# Mutating a minibinder against a DUF5348 domain-containing protein

A tryptophan sits on one strand of the target, a DUF5348 domain-containing protein from Eubacteriales. With an isoleucine, a proline and nearby tyrosines, it forms the largely nonpolar surface that a 72-residue minibinder faced.

Target sequence: MLTGFLKTEKDGNVCVLSALNGGEKSVIKPGQYLYINVARGWIPVELKYSERENRLYFEHLPNLSVNGRMALVK

Starting binder: SIESLIKELLEYRIKNPNLSPEEDAKAFKEKLEKFAESVGSENVDEILKEVVNSPEFDSKKMREAIEKQMSQ

The predicted pose of the binder on its target:
């Protein structure tokens, strides 16, 4: 289990970083599932890609930012 | 009610401690969709927004359950 912040990489991938200046890294791809922190809780979501908007988003929460959000991955 | 939906979501995770994130997400979505149908709403996204902003949504208890599931 890795807890950290989601970061959109310059190659378009999203990863979870355990620290802002280093630490463990796990790459997350569209179609993968993770837990994200939203307000007071942690919810399970699928990371998806929108061709129309050319961006990654969370299923059912398309208006939440991905970059900088706390997440849990296995 | 939103309160009863939150209770159902939490109880499901507690009763099913070995869920993968995928299994948890599918069950979570299914319960949201069933709740939307029961109240005549087509807007699952708004229901999810109400759930996560509710004071009954206990992040500590849910986080502990998730950490137990994912530590396996």
């Amino acid at each position: 289990m890795l807890t950290g912040f989601l970061k959109t990489e310059k190659d378009g991938n999203v990863c979870v970083l355990s620290a802002l200046n280093g630490g463990e890294k796990s790459v997350i791809k569209p179609g993968q599932y993770l837990y994200i922190n939203v307000a007071r809780g942690w919810i399970p979501v699928e990371l998806k890609y929108s061709e129309r908007e050319n961006r990654l988003y969370f299923e059912h929460l398309p208006n939440l930012s991905v970059n900088g959000r706390m997440a849990l991955v296995k | 009610s939103i309160e009863s939906l939150i209770k159902e979501l939490l109880e499901y995770r507690i009763k099913n401690p070995n869920l993968s994130p995928e299994e948890d997400a599918k069950a979570f979505k299914e319960k949201l969709e069933k709740f939307a149908e029961s109240v005549g709403s087509e807007n699952v996204d708004e229901i999810l927004k109400e759930v996560v902003n509710s004071p009954e949504f206990d992040s500590k208890k849910m986080r502990e359950a998730i950490e137990k599931q994912m530590s396996q």

The binder's helix 2 lay across target Y33, Y35 and P44, helix 3 met target I43 and L61, and helix 4 reached target W42 and the chain ends. All structures and binding outcomes here were computed, and none was measured. Each mutant was built on the template, meaning the best design so far, and mutations always refer to binder residues.

## K29L, M62I and Q72Y

Under K29L, M62I and Q72Y, predicted affinity held about steady. In helix 2, leucine leaned on target H60 as lysine had. Position 62 in helix 4 lost a faint contact with target W42, and the terminal residue lost its backbone hydrogen bond to target K74. Binder R13 gained a hydrogen bond to the backbone of target W42, perhaps offsetting those losses. The template was unchanged.

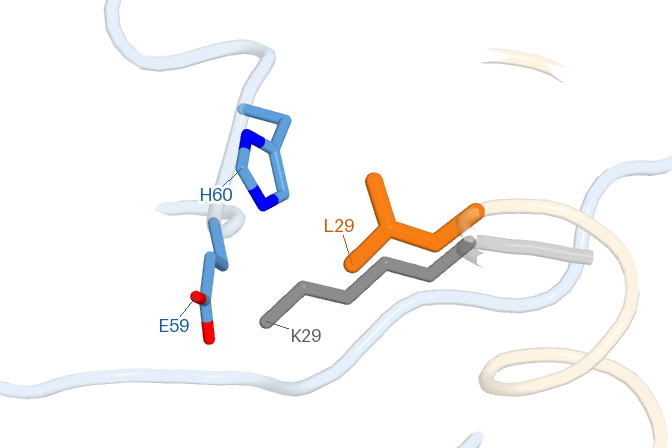
K29L beside target E59 and H60, with the old side chain gray, the new one orange and target residues blue. Each close-up shows one of several predicted models, with close polar atoms joined by dashes; the text goes by what most predictions agree on, which may be fewer bonds.

## E22D, A25W and M70L

E22D, A25W and M70L — predicted call: far worse. The mutant had no reliable placement on the target and was dropped. In helix 2, E22 had touched target Y33, and A25 had nestled against Y33 and P44. In helix 4, M70 had spanned target M1, Y35 and L72 through K74. Tryptophan may have overfilled alanine's space, and branched leucine may have lacked methionine's reach.

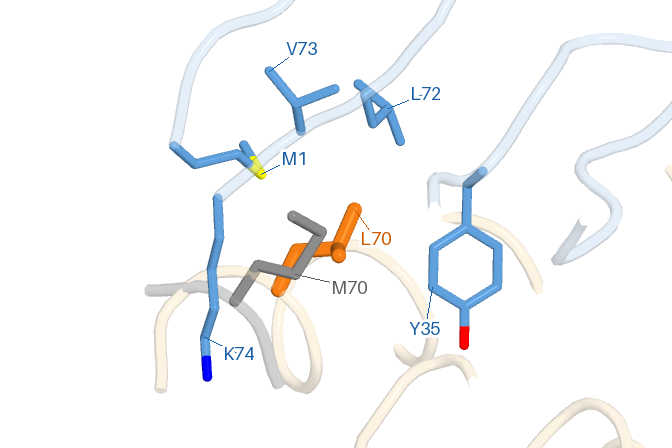
M70L among target M1, Y35, L72, V73 and K74.

## P21H, E22F and A25L

The modelled interface after P21H, E22F and A25L was plausibly less stable. These helix 2 positions had all rested on target Y33, with P21 also meeting target Y35 and A25 meeting target P44. Larger side chains could have held the helix off this surface, though the mutant's position was too uncertain to tell. The template stayed.

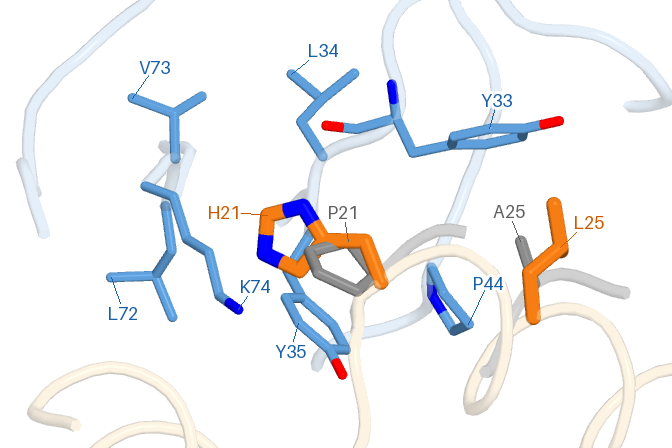
P21H and A25L near target Y33, Y35 and P44.

## V52Y and M70Q

Under V52Y and M70Q, predicted affinity fell sharply. No dependable complex emerged, and neither mutation was kept. V52 in helix 3 had made a compact nonpolar contact with target I43, where tyrosine may have been too large. Glutamine roughly matched methionine's length but brought a polar amide to a position that had faced target Y35 and L72.

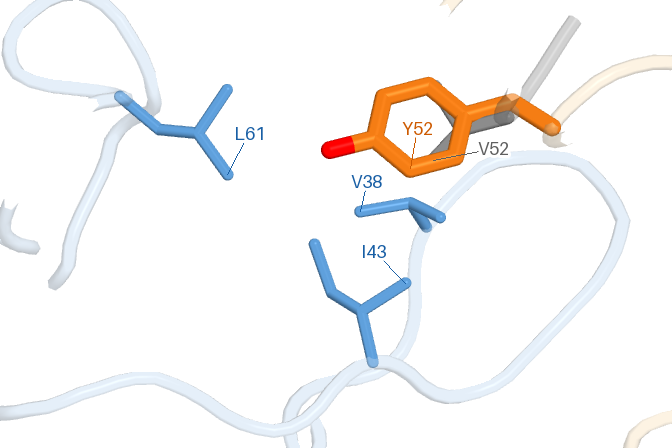
V52Y beside target V38, I43 and L61.

## D24A and M62L

For D24A and M62L, the computed call was worse. D24 in helix 2 had hydrogen-bonded to target Y35 and lain against target P44, whereas M62 had only grazed target W42. Alanine's side chain cannot accept a hydrogen bond from a tyrosine hydroxyl, making D24A the likelier cause, but no trustworthy structure supported that inference. Both mutations were discarded.

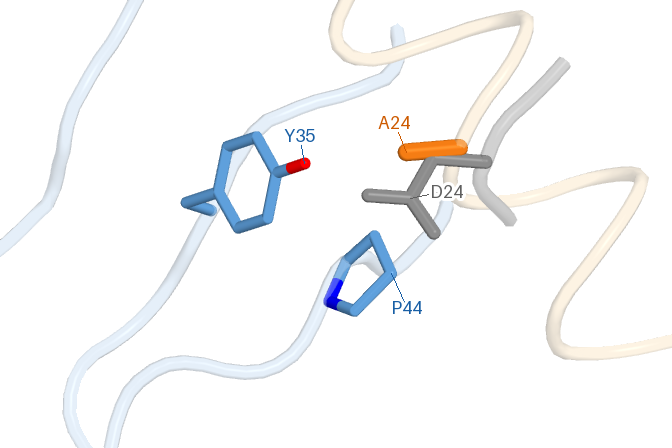
D24A beside target Y35 and P44.

## D24M, L48S and I66F

After D24M, L48S and I66F, the interface was predicted to be far less stable. The mutant found no convincing fit and was set aside. Methionine removed the carboxylate that had bonded to target Y35, and serine shortened a helix 3 side chain that had covered target I43 and L61. In helix 4, a rigid phenylalanine may have crowded I66's place against target Y35 and W42.

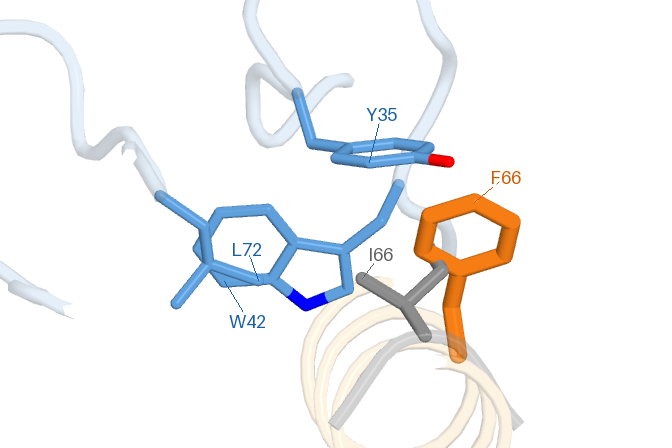
I66F near target Y35, W42 and L72, with the mutant laid onto the template's pose.

## R13W, F57T and M70A

Under R13W, F57T and M70A, expected affinity dropped steeply. R13 in helix 1 had only skimmed target Y35, W42 and P44. Loop residue F57, however, had covered target G41 and I43, and M70 had reached across target Y35 and L72. Shrinking both probably sacrificed buried nonpolar surface, although the new contacts could not be established. The starting design remained the template.

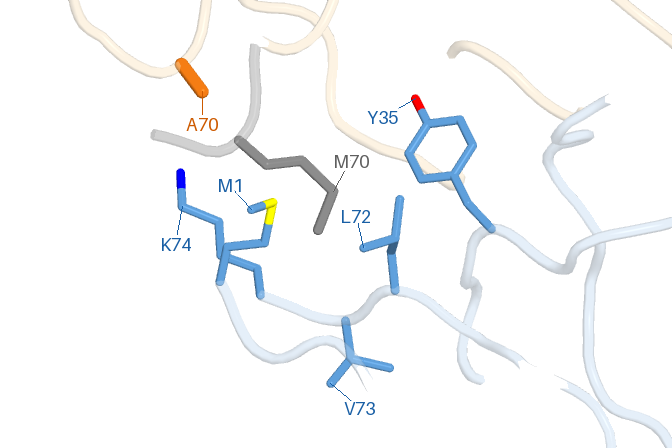
M70A near target M1, Y35, L72 and K74, with the mutant overlaid on the template's pose.

## S54N and D58G

S54N and D58G — predicted call: far better. Both lay in the loop between helices 3 and 4. N54 brushed target R40 as serine had, while G58 came lightly against target R40 and G41, where aspartate had made no lasting contact. Binder F57 gained contact with target W42, and binder M70 lost target L72.

These small shifts did not explain so large a gain. Glycine and asparagine both tolerate backbone angles that most residues avoid, so the loop may have turned more easily. This mutant became the template.

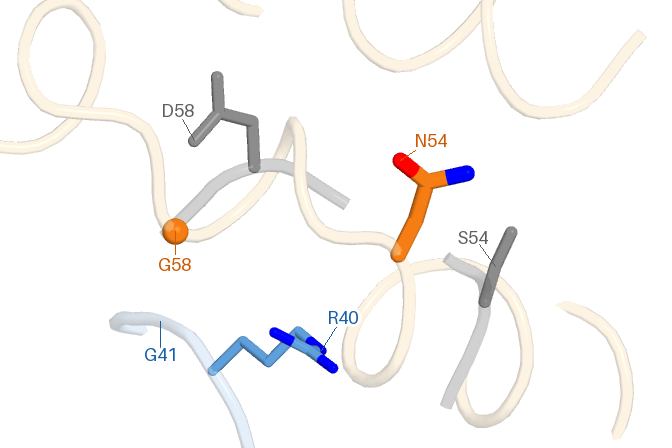
D58G and S54N beside target R40 and G41.

## V52I, R63Q and E67Q

The modelled interface after V52I, R63Q and E67Q was plausibly more stable. In the new template, V52 had touched target V38, A39 and I43 and made a backbone hydrogen bond with target R40. The slightly larger isoleucine kept V38 and I43, gave up the others and reached target L61.

In helix 4, R63 had only grazed target W42, whereas Q63 hydrogen-bonded to its backbone and rested on target G41. A neutral amide may have suited this edge near target R40 better than another positive charge. Position 67 traded target M1 for a light touch on W42, and binder K29 moved from target H60 into a salt bridge with E59. All three mutations entered the template, with their individual contributions unresolved.

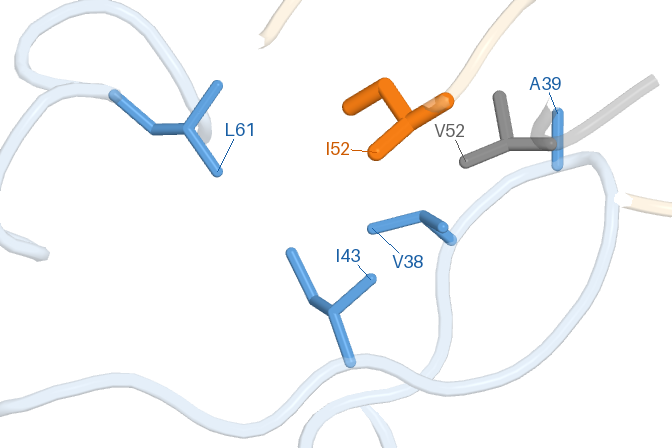
V52I among target V38, A39, I43 and L61.

## F28W and D45N

Under F28W and D45N, predicted affinity went down. Tryptophan in helix 2 covered target I43 and P44 just as phenylalanine had. In helix 3, N45 still touched target H60 but lost aspartate's hydrogen bond, suggesting that a carboxylate was the better partner for the histidine. Binder Q72 also lost its backbone bond to target K74. Neither mutation was kept.

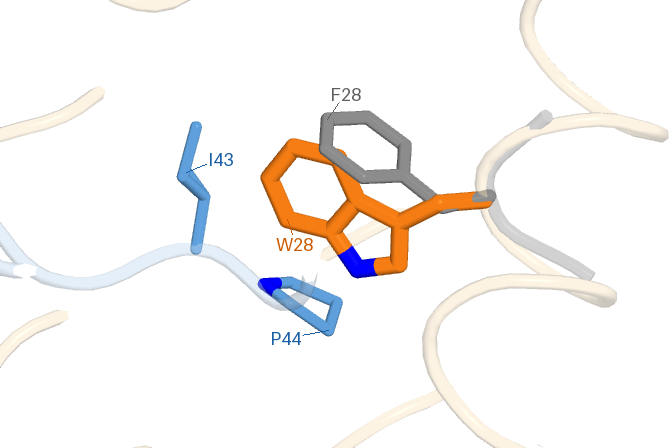
F28W beside target I43 and P44.

## S20L, F57V and M70W

For S20L, F57V and M70W, the computed call was far worse. Loop residue S20 had scarcely met target Y35, while F57 had leaned on target I43 and M70 had fitted against target Y35, W42 and L72. Valine may have been too short and tryptophan too broad to reproduce that fit. The mutant could not be placed reliably, and the template stood.

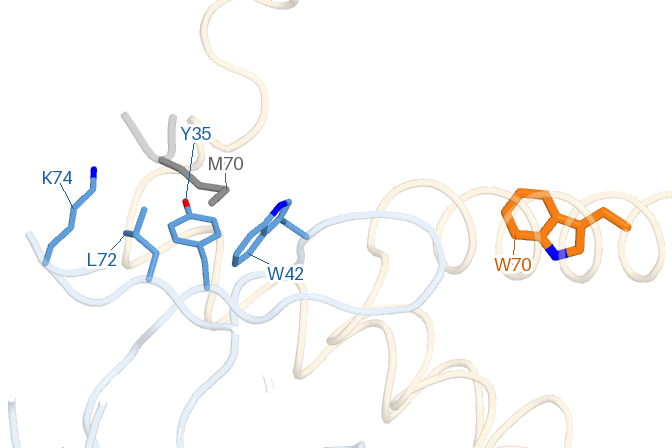
M70W near target Y35, W42, L72 and K74, with the mutant laid onto the template's pose.

## E22F and A25G

After E22F and A25G, the interface was predicted to be less stable. F22 touched target Y33 as glutamate had. A25 had sat snugly against target Y33, P44 and V45, but glycine hardly reached Y33 and P44 and lost V45. Removing the methyl group probably left a gap and may also have loosened helix 2. The mutant was dropped.

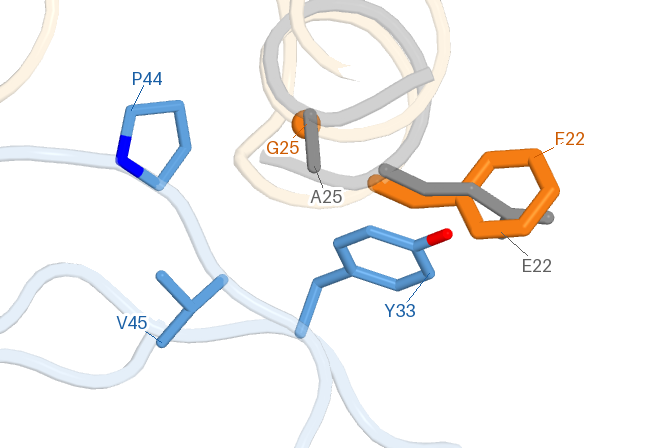
A25G and E22F beside target Y33, P44 and V45.

## K29Q, L48F and Q69E

Under K29Q, L48F and Q69E, modelled affinity fell a long way. Glutamine could not preserve K29's salt bridge with target E59, and phenylalanine may have crowded L48's place against target H60 and L61. Q69 in helix 4 had bonded to target K74 through its backbone, so its side chain's role was less clear. The binding arrangement was uncertain, and the template was retained.

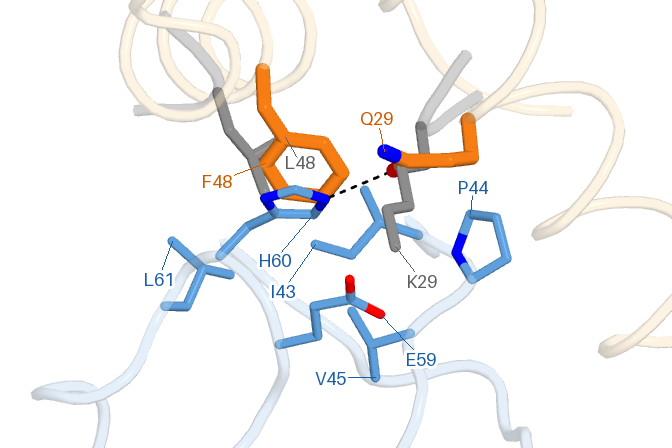
L48F and K29Q near target I43, E59, H60 and L61.

## P21Y, L48F and Q63H

P21Y, L48F and Q63H — predicted call: far worse. Aromatic rings replaced the compact proline against target Y33, Y35 and K74, the leucine against target H60 and L61, and the glutamine bonded to target W42's backbone. Crowding was possible at each, but no credible complex showed where. L48F had again come with other mutations, so it could not be blamed alone. None was kept.

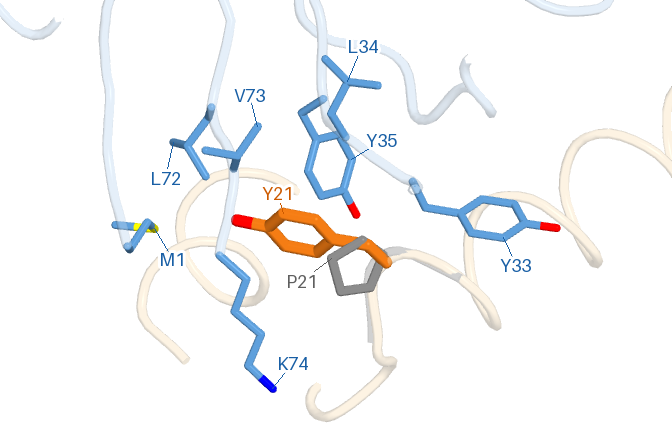
P21Y near target Y33, Y35 and K74.

## N54S, Q63R and I66A

The modelled interface after N54S, Q63R and I66A was plausibly much less stable. S54 lost asparagine's light touch on target R40. R63 gave up the hydrogen bond to target W42 and lay against target R40, bringing like charges together. A66 still met target W42 but no longer reached Y35. Repulsion and lost packing probably both contributed, and the template stayed.

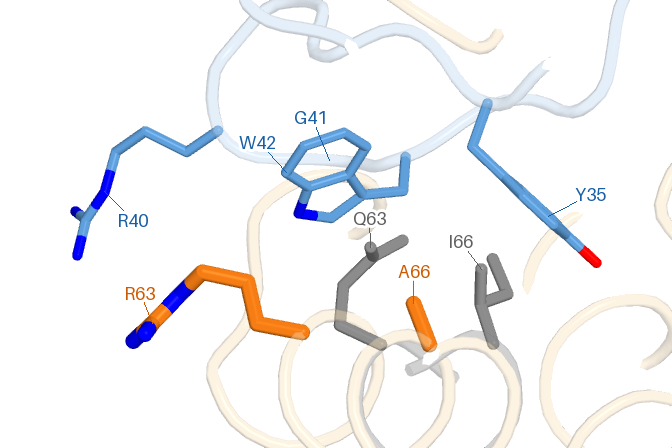
I66A and Q63R beside target Y35, R40, G41 and W42.

## N54S, Q63R and Q67E

Under N54S, Q63R and Q67E, predicted affinity dropped sharply. Each restored a starting residue. S54 again lost target R40, R63 rested on target W42 without glutamine's hydrogen bond, and E67 exchanged a faint contact with target W42 for equally faint ones with M1 and L72. Binder I52, G58 and I66 were all intact, so at least one of the replaced amides appeared to matter. The reversions were discarded.

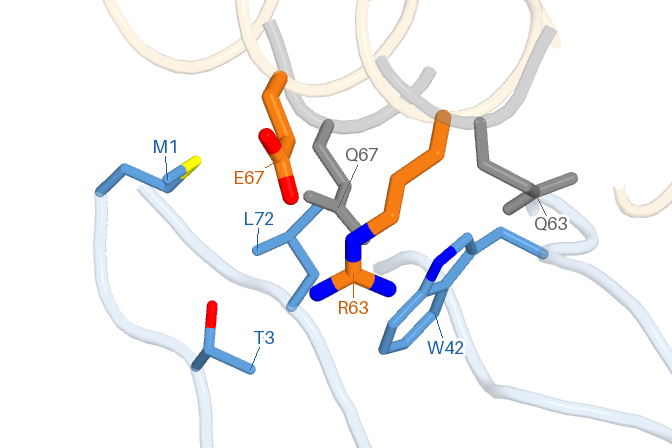
Q63R and Q67E near target M1, W42 and L72, with the template laid onto the mutant's pose.

## D24W, D45H and N53E

For D24W, D45H and N53E, the computed call was far worse. The aspartates had hydrogen-bonded to target Y35 and H60 respectively, and N53 in helix 3 had made a backbone hydrogen bond to target R40. Replacing small acceptors with rings probably disturbed both bonding and fit, though the mutant's placement was unresolved. The template was unchanged.

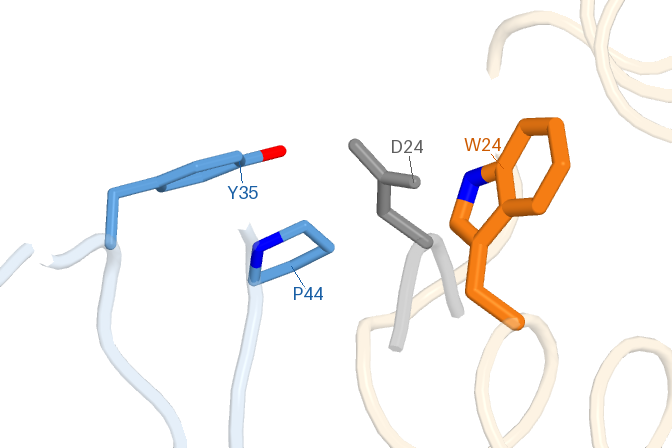
D24W beside target Y35 and P44, with the mutant overlaid on the template's pose.

## D45L, K49T and N54W

After D45L, K49T and N54W, the interface was expected to be less stable. L45 lost the hydrogen bond to target H60 and only brushed target L61. Further along helix 3, T49 lost lysine's slight contacts with target L61 and N63, while W54 merely grazed target R40, as asparagine had. The salt bridge from binder K29 to target E59 also disappeared, suggesting that this polar edge had loosened. The mutant was not kept.

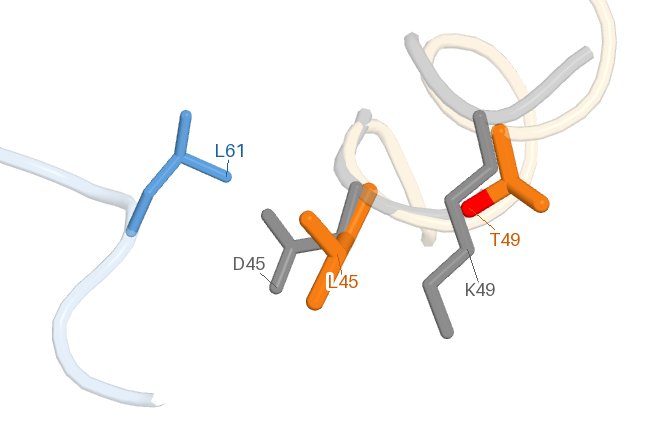
D45L and K49T beside target L61, with the template laid onto the mutant's pose.

## P21S, D24H and P55A

Under P21S, D24H and P55A, predicted affinity fell steeply. P21 had rested on target Y33, Y35 and K74, and loop residue P55 on target R40. Losing the prolines may have cost both packing and rigidity, while histidine may not have reproduced D24's bond to target Y35. No reliable complex resulted, and the template stood.

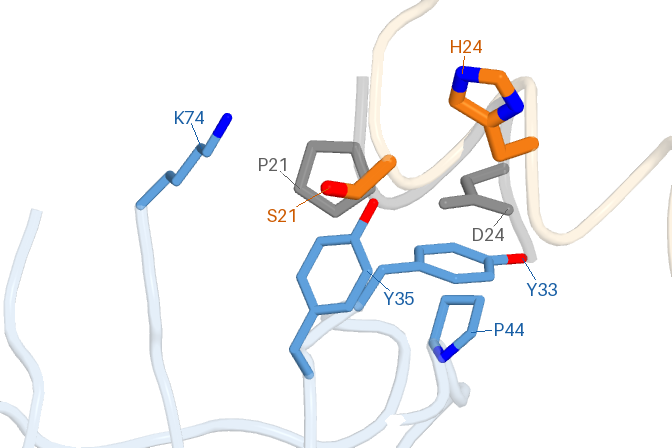
P21S and D24H near target Y33, Y35, P44 and K74, with the mutant laid onto the template's pose.

## The design with V52I, S54N, D58G, R63Q and E67Q

The best design carried these five mutations. It had a confidently modelled interface and was predicted to bind far better than the start.

Final binder: SIESLIKELLEYRIKNPNLSPEEDAKAFKEKLEKFAESVGSENVDEILKEVINNPEFGSKKMQEAIQKQMSQ

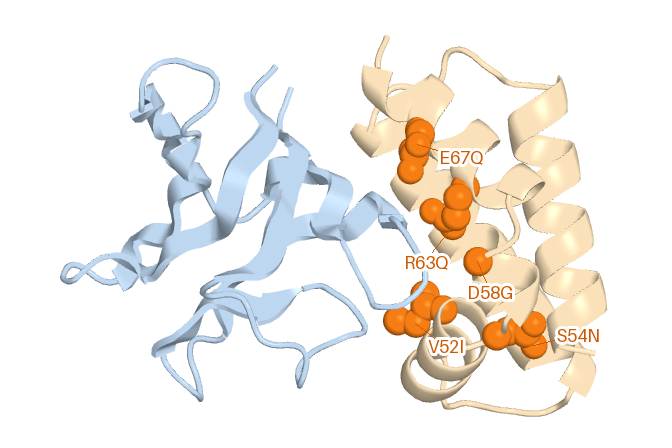
The whole final complex, with the target pale blue, the binder pale orange and side chains that differ from the start as orange spheres.

## What this target wants from a binder

The predictions favored a closely fitted nonpolar core. Compact P21 and A25 faced target Y33, while F28, I52 and F57 covered target I43. L48 met target H60 and L61, and I66 and flexible M70 lay against target Y35 and W42.

Around that core, they favored matched polar partners: aspartate at 24 for target Y35, aspartate at 45 for target H60, and glutamine at 63 for the backbone of target W42. Lysine at 29 paired with target E59, although a mutant with leucine there had been tolerated before that bridge appeared. The largest predicted gain came with N54 and G58 together in the loop facing target R40.

The predictions disfavored mutants with bulky residues at 21, 24 or 25, glycine at 25, substitutes for D45 or M70, smaller residues at 57 or 66, or a return to arginine at 63. Because mutations always came in groups, these preferences for single positions remain inferences.